# Mutating a minibinder against an ACT domain protein

A methionine on one strand of the target offered a binder two things at once: a backbone to pair with and a flexible, nonpolar side chain to pack against. The target was an ACT domain-containing protein from Eubacteriales, and the binder was a 70-residue miniprotein. All structures and binding effects described here were inferred by computation rather than observed.

Target sequence: MFVKQLSVFVENKQGALSDVVALLSENGINMRAISIADTQDFGVLRMIVQDCEKAKAVLKAEKVIVAVNEVVAVELADKPGALSEVLKVLSGGGVNVEYMYAFVNPVKQSSACVVLRATDNEKAAGLLKERNIPLISQEELDAI

Starting binder sequence: GLKEVKEFLKELKKKGIKLKNVFMDIDLKKGTIIAFLIYKEKGKIKIETFKFPIDFFNDVLSLIDEFRRS

This is the structural model for those sequences.
Amino acid sequence: MFVKQLSVFVENKQGALSDVVALLSENGINMRAISIADTQDFGVLRMIVQDCEKAKAVLKAEKVIVAVNEVVAVELADKPGALSEVLKVLSGGGVNVEYMYAFVNPVKQSSACVVLRATDNEKAAGLLKERNIPLISQEELDAI
Amino acid sequence: GLKEVKEFLKELKKKGIKLKNVFMDIDLKKGTIIAFLIYKEKGKIKIETFKFPIDFFNDVLSLIDEFRRS
């Protein structure tokens, strides 16, 4: 019940994000979500893309270091407080969230999707399902 | 914050520029969001960033929705 995330390792310099966005766009790869984490030595771009295998191949051809991780994707209800509900469910169940990011649905009005990595992704997914919070499959993300 | 996002979206609308993507980094410890508004201008990908409290999440969604509807 998880989706694939690319972790793309880049030098901490101006334009690194724009360069990756442009490269993927030029190769016809739609990005769904992105998150940026900096370290002292390098930056990590966390990405959800429409075609994970193609994006990985394109990045590797440019000699960019890339890894694949599993994450939980959640569709937020079209109402105020939807994000707070997700956070309360996870917090109340004792789930440690390592990171979280979101993207605005480019088609559906007032809609956003949340992507998160938990120390225990299975527990996170289980808690969200118990509260009838819809998880997004890889197939659904690819179709957006 | 929100005022800066609203002013930026008005500028894009005047130029007839549509948003390509809106991404948000959510820092749960600090309670903040960094939004990345991605657009294309004169054939180039451009990214504008804004920071605000996590409580403004739905307000940002509303601004984006308003921009896309008009």
């Amino acid at each position: 019940m998880f989706v694939k995330q690319l972790s793309v390792f880049v030098e901490n310099k101006q334009g690194a994000l724009s360069d990756v966005v442009a490269l993927l766009s030029e190769n016809g790869i739609n990005m769904r979500a992105i998150s940026i984490a900096d370290t002292q030595d390098f930056g990590v771009l966390r990405m959800i893309v429409q075609d994970c295998e193609k994006a990985k191949a394109v990045l590797k051809a440019e000699k960019v270091i890339v890894a694949v991780n599993e994450v939980v994707a959640v569709e937020l209800a079209d109402k105020p407080g939807a994000l707070s509900e997700v956070l309360k469910v996870l917090s109340g169940g004792g789930v440690n969230v390592e990171y979280m990011y979101a993207f605005v649905n480019p088609v559906k009005q007032s809609s956003a999707c949340v992507v998160l990595r938990a120390t225990d992704n299975e527990k996170a997914a289980g808690l969200l399902k118990e509260r009838n919070i819809p998880l997004i499959s890889q197939e659904e993300l690819d179709a957006i | 914050g929100l005022k800066e996002v609203k002013e930026f979206l008005k500028e894009l609308k005047k130029k007839g520029i549509k948003l390509k993507n809106v991404f948000m980094d959510i820092d749960l410890k600090k309670g903040t969001i960094i939004a990345f508004l991605i657009y294309k201008e004169k054939g180039k990908i451009k990214i504008e960033t804004f920071k605000f409290p996590i409580d403004f999440f739905n307000d940002v969604l509303s601004l984006i929705d308003e921009f896309r509807r008009s």

That methionine was Met100. In the starting model, the binder's first strand formed backbone hydrogen bonds with the target's Met100, Ala102 and Val104, while its side chains also reached the target strand running from Arg32 to Ile36. The binder's second helix lay across the target's Leu76, Leu83, Val104 and Ala112. Each trial mutated the best design so far, called the parent.

## Trial 1: S62R

With S62R, predicted recognition of the target continued essentially unaltered. Ser62, on the binder's second helix, had no consistent contact with the target, and the longer arginine only grazed the target's Pro80. The position appeared peripheral enough to accept a large charged group without benefiting from it. The parent was retained.

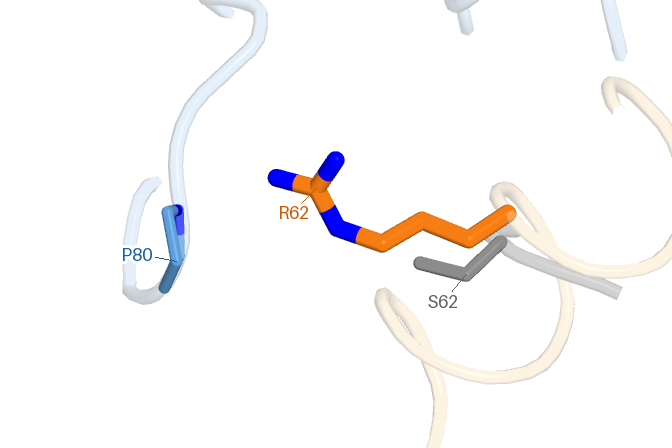
S62R near the target's Pro80, with the old side chain in gray, the new one in orange and target residues in blue. In every panel, a dashed line is a polar contact in that particular model; the discussion ignores those that don't recur across predictions.

## Trial 2: F23I and L61I

When F23I and L61I were applied together, predicted binding went up sharply. On the binder's first strand, Phe23 had spread over the target's Arg32, Ala33, Ile34 and Phe103, whereas isoleucine touched only Ala33 and Ile34. On the second helix, Leu61 had rested on the target's Val104 and Ala112, and its replacement lay against Ser110.

The contacts alone did not explain the gain. Isoleucine branches close to the backbone and favors strands, which may have suited position 23, but neither mutation was tested alone. The double mutant became the parent.

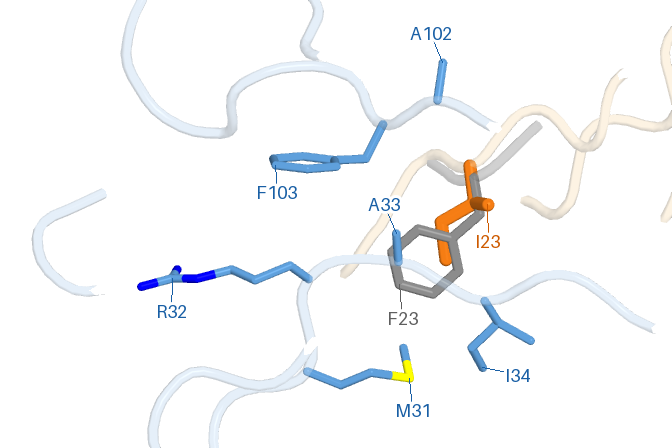
F23I beside the target's Met31 to Ile34, Ala102 and Phe103.

## Trial 3: F36W and R68K

In terms of predicted binding, F36W with R68K made the binder far inferior to the parent. Tryptophan on the binder's second strand kept the phenylalanine's contacts with the target's Leu17 and Ile36 and added Ile34. On the second helix, Arg68 had hydrogen-bonded to the backbone of the target's Asn105 and leaned on Pro106, but lysine merely brushed that region.

Lysine preserves the charge of arginine without its broad hydrogen-bonding head. That loss, or crowding by the larger ring, could have outweighed a new contact between the binder's Ile64 and the target's Val104. Both mutations were discarded.

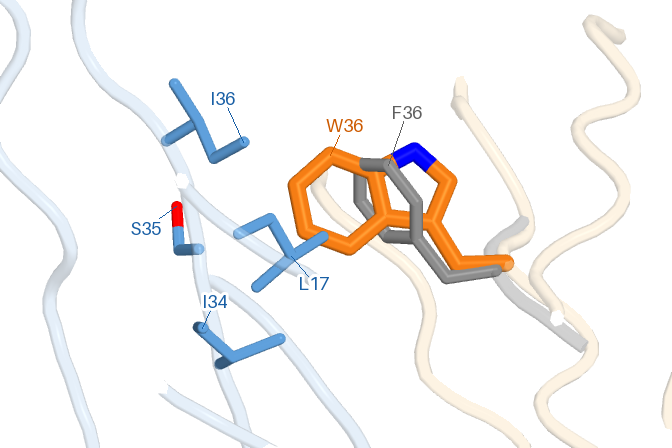
F36W beside the target's Leu17, Ile34, Ser35 and Ile36.

## Trial 4: L28M

Following L28M, the modelled complex was much less stable. Leucine and methionine at this binder loop position both met the target's Leu87, Val97 and Met100, and the binder's Ile26 even gained contact with the target's Tyr101. The contacts therefore offered no clear cause. Possibly the branched leucine filled the nonpolar patch more snugly than a slender, flexible methionine could. Leu28 stayed.

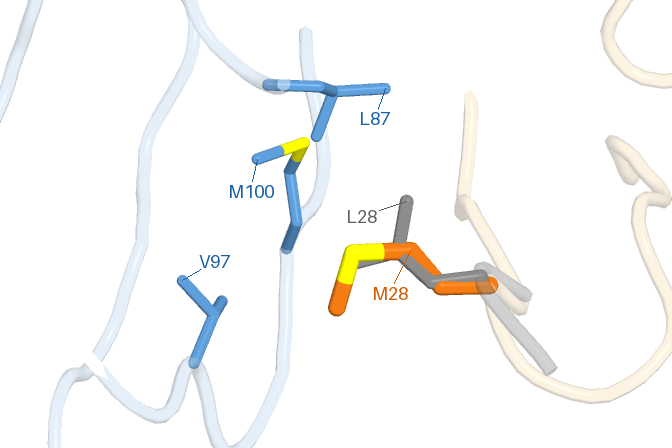
L28M among the target's Leu87, Val97 and Met100.

## Trial 5: S62R and I64V

Bearing S62R and I64V, the binder was predicted to bind more strongly. Both lay on its second helix. Arg62 made only glancing contact with the target's Asp78, but Val64 settled against the target's Val104, which the larger isoleucine had hardly reached. The binder's Ile26, Phe57 and Ile61 gained contacts with the target's Tyr101, Val114 and Asp78, respectively, while its Asp65 stopped packing against the target's Ser110.

A smaller side chain making closer contact suggested that the helix had reseated. S62R had been neutral in an earlier parent, which hinted at a role for I64V without proving it. Both were carried forward.

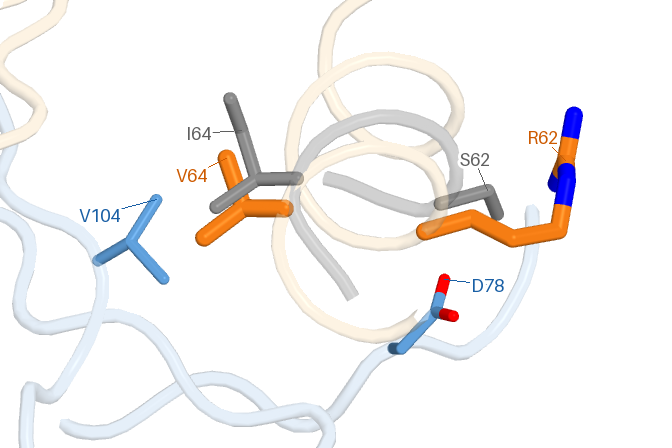
I64V and S62R with the target's Val104 and Asp78.

## Trial 6: I23H and I26F

By the model's reckoning, the I23H and I26F variant was a far weaker binder than the parent. Both side chains, on the binder's first strand, gained contacts. His23 kept the target's Ala33 and Ile34 and added a hydrogen bond to the Ile34 backbone. Phe26 kept its contacts with the target's Met100 and Tyr101 and extended to Leu83 and Ala102.

Elsewhere, the binder's Leu28, Phe36 and Phe57 lost the target's Met100, Leu17 and Val114, respectively. One or both rings may have propped the surfaces apart. The parent was kept.

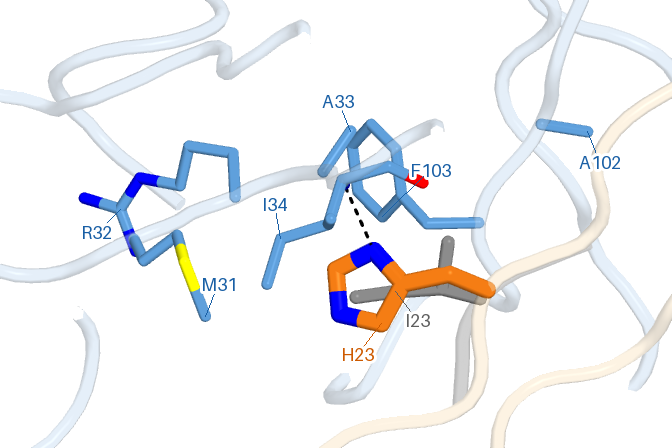
I23H beside the target's Met31 to Ile34, Ala102 and Phe103.

## Trial 7: I61E

With I61E, predicted recognition of the target deteriorated severely. Ile61, on the binder's second helix, had nestled against the target's Asp78, Ser110 and Ala112. The glutamate could not be placed with confidence, so its contacts were unknown. A negative charge would plausibly be costly in a partly buried position next to an aspartate. Isoleucine remained.

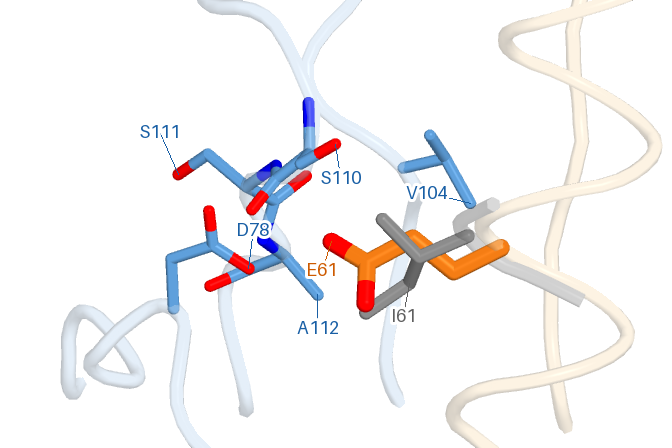
I61E with the target's Asp78, Val104, Ser110, Ser111 and Ala112.

## Trial 8: I23V and D25Y

When I23V and D25Y were introduced, predicted binding went down steeply. On the binder's first strand, Val23 preserved contact with the target's Ala33 and Ile34. Asp25 had hydrogen-bonded to the target's Ser35 and to the backbone of Ile36, whereas tyrosine formed neither bond and only skimmed those residues, Met100 and Tyr101.

The binder's Leu28, Phe36 and Phe57 also lost contacts, although its Ile26 and Ile61 reached the target's Leu83 and Val104. The missing hydrogen bonds were the likelier cause, but this pair could not establish that. Neither mutation was kept.

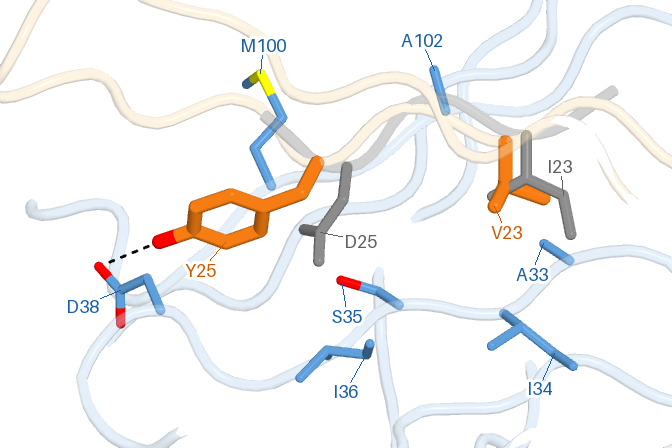
I23V and D25Y with the target's Ala33 to Ile36, Asp38, Met100 and Ala102.

## Trial 9: D25L

As a binder of the target, the D25L variant was computed to be greatly inferior to the parent. Leucine resembles aspartate in shape and still touched the target's Ser35, but its side chain could not hydrogen-bond to Ser35 or the Ile36 backbone. The binder's Leu28 also lost the target's Met100, and hydrogen bonds shifted along the binder's second helix. Shape alone apparently did not satisfy this polar site, and the parent stood.

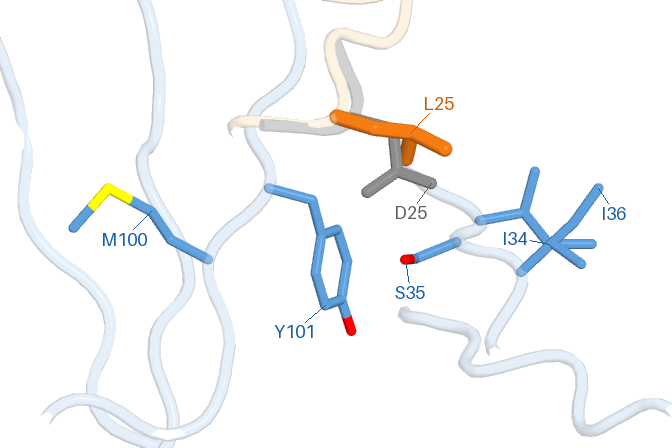
D25L with the target's Ile34 to Ile36, Met100 and Tyr101.

## Trial 10: D25Y

Following D25Y alone, the predicted complex was far less stable. Tyrosine again gave up the aspartate's hydrogen bonds for faint contact with the target's Ser35, Ile36, Met100 and Tyr101. Its hydroxyl presumably lay too far from the backbone to stand in for the short carboxylate. This mutation was thus sufficient for a large predicted loss without I23V, whose own effect remained unknown. Asp25 was retained.

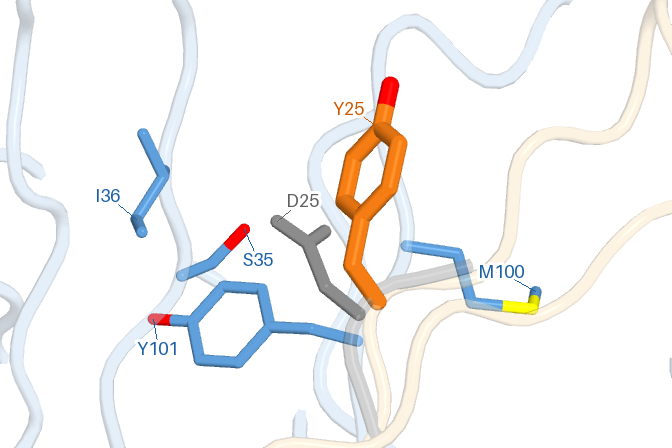
D25Y with the target's Ser35, Ile36, Met100 and Tyr101.

## Trial 11: I26L and L28R

Carrying I26L and L28R, the binder was expected to bind much less strongly. On its first strand, Leu26 maintained the pairing with the target's Met100 but traded Tyr101 for Leu83. In the following loop, Arg28 touched the target's Leu87 and Met100 but lost Val97. The binder's Ile54, Phe57 and Asn58 also lost contacts.

A charge on this nonpolar patch was a plausible liability, consistent with the preference for leucine suggested by L28M, though I26L may have contributed. The pair was dropped.

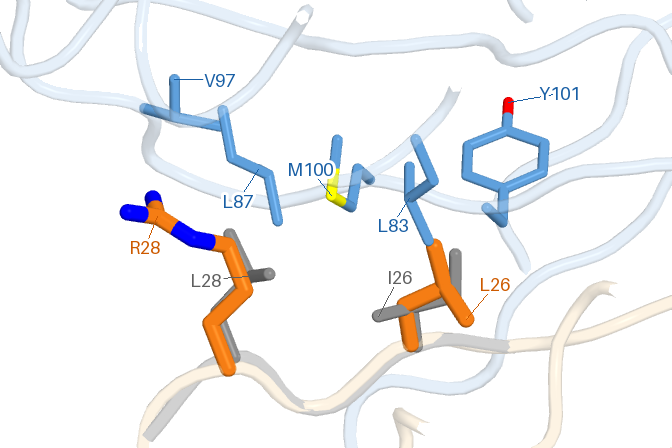
I26L and L28R with the target's Leu83, Leu87, Val97, Met100 and Tyr101.

## Trial 12: I54P

The model judged the I54P variant a much weaker binder than the parent. Ile54, in the loop before the binder's second helix, had rested on the target's Leu83, while proline made no lasting contact. The binder's Ile26, Leu28 and Phe57 lost packing too. Proline is short and restricts the backbone, so it may have both uncovered the target's Leu83 and distorted the loop. Ile54 stayed.

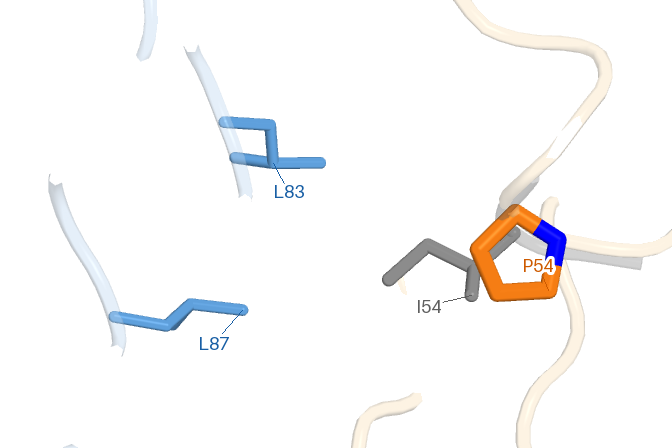
I54P near the target's Leu83 and Leu87.

## Trial 13: V22A

With V22A, predicted recognition of the target improved. Alanine on the binder's first strand kept both the backbone hydrogen bond and the packing that valine had made with the target's Val104. The changes lay on the second helix: the binder's Ile61 reached Val104, its Arg68 switched its hydrogen bond from the target's Asn105 backbone to that of Val104, and its Asn58 bonded to the target's Lys79 backbone.

Trimming the side chain may have made room for the helix to close around the target's Val104. This variant became the parent.

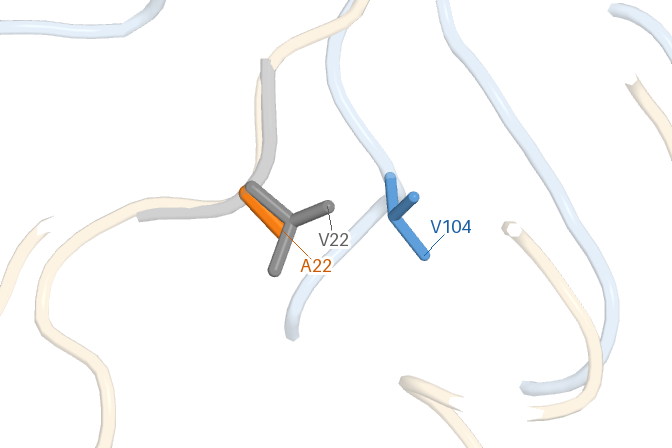
V22A beside the target's Val104.

## Trial 14: V60F

When V60F was applied, predicted binding went up. Val60, on the binder's second helix, had made no persistent contact, but phenylalanine reached the target's Val104. The binder's Phe57 meanwhile lost the target's Ala102. The ring probably filled spare space and buried more nonpolar surface, perhaps helped by the small alanine now at binder position 22. The mutation was carried forward.

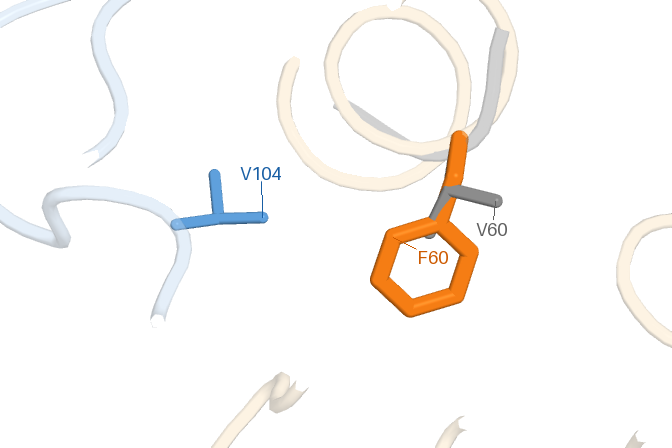
V60F beside the target's Val104.

## Trial 15: D65A

In terms of predicted binding, D65A left the binder about on par with the parent. Asp65, on the second helix, had hydrogen-bonded to the side chain and backbone of the target's Ser110. Alanine simply rested against that serine, and the binder's Ile61 gained the target's Ser111. The bonds may have been worth little because water competes for such loop groups, or the new packing may have offset their loss. The parent was unchanged.

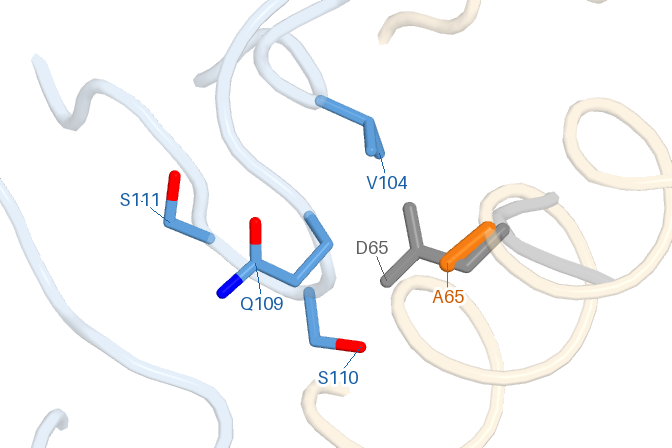
D65A with the target's Val104, Gln109, Ser110 and Ser111.

## Trial 16: D25T and I61L

Following D25T and I61L, the modelled complex was far less stable. On the binder's first strand, threonine kept a hydrogen bond to the target's Ser35 but lost the one to the Ile36 backbone. On the second helix, the restored Leu61 kept the isoleucine's partners and added the target's Ser111. The binder's Leu28 lost the target's Met100.

The result fitted a need for aspartate at position 25, but I61L also reversed part of an earlier predicted gain, so either could have been responsible. Both were discarded.

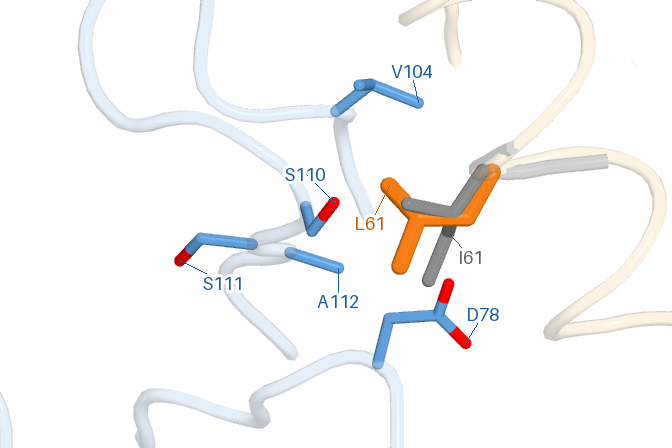
I61L with the target's Asp78, Val104, Ser110, Ser111 and Ala112.

## The final design

The best design came from trial 14 and carried V22A, F23I, V60F, L61I, S62R and I64V. It was predicted to bind far better than the starting design, with a confidently modelled interface.

Final binder sequence: GLKEVKEFLKELKKKGIKLKNAIMDIDLKKGTIIAFLIYKEKGKIKIETFKFPIDFFNDFIRLVDEFRRS

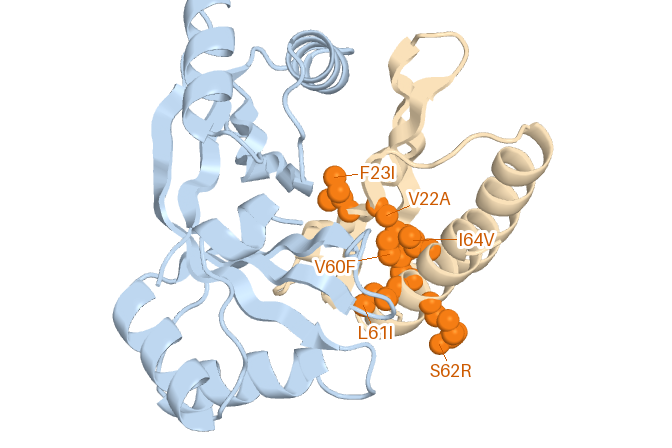
The whole final complex, with the target in pale blue, the binder in pale orange and side chains that differ from the start as orange spheres.

## What this target wants from a binder

The predictions favored a binder strand paired with the backbone of the target's Met100, Ala102 and Val104. On that strand, they favored a small residue at position 22 and aspartate at 25, hydrogen-bonded to the target's Ser35 and Ile36. Isoleucines at 23 and 26 belonged to the best design, although neither was tested in isolation.

Nonpolar packing carried much of the remaining interface. The binder's Leu28 covered the target's Leu87, Val97 and Met100, and its Ile54 and Phe57 covered the target's Leu83. Its Phe36, Ile45 and Ile47 met the target helix bearing Leu17 and Val21. Its Ala22, Phe60, Ile61 and Val64 surrounded the target's Val104, with the binder's Arg68 bonding to the backbone there. Binder positions 62 and 65 appeared more tolerant.

The predictions argued against replacing the binder's Asp25 or Leu28, placing proline at 54, or setting a negative charge at 61 beside the target's Asp78. Added bulk was favored at position 60, which had been out of contact, whereas variants with new or larger rings at already packed positions fared poorly even when those rings gained contacts.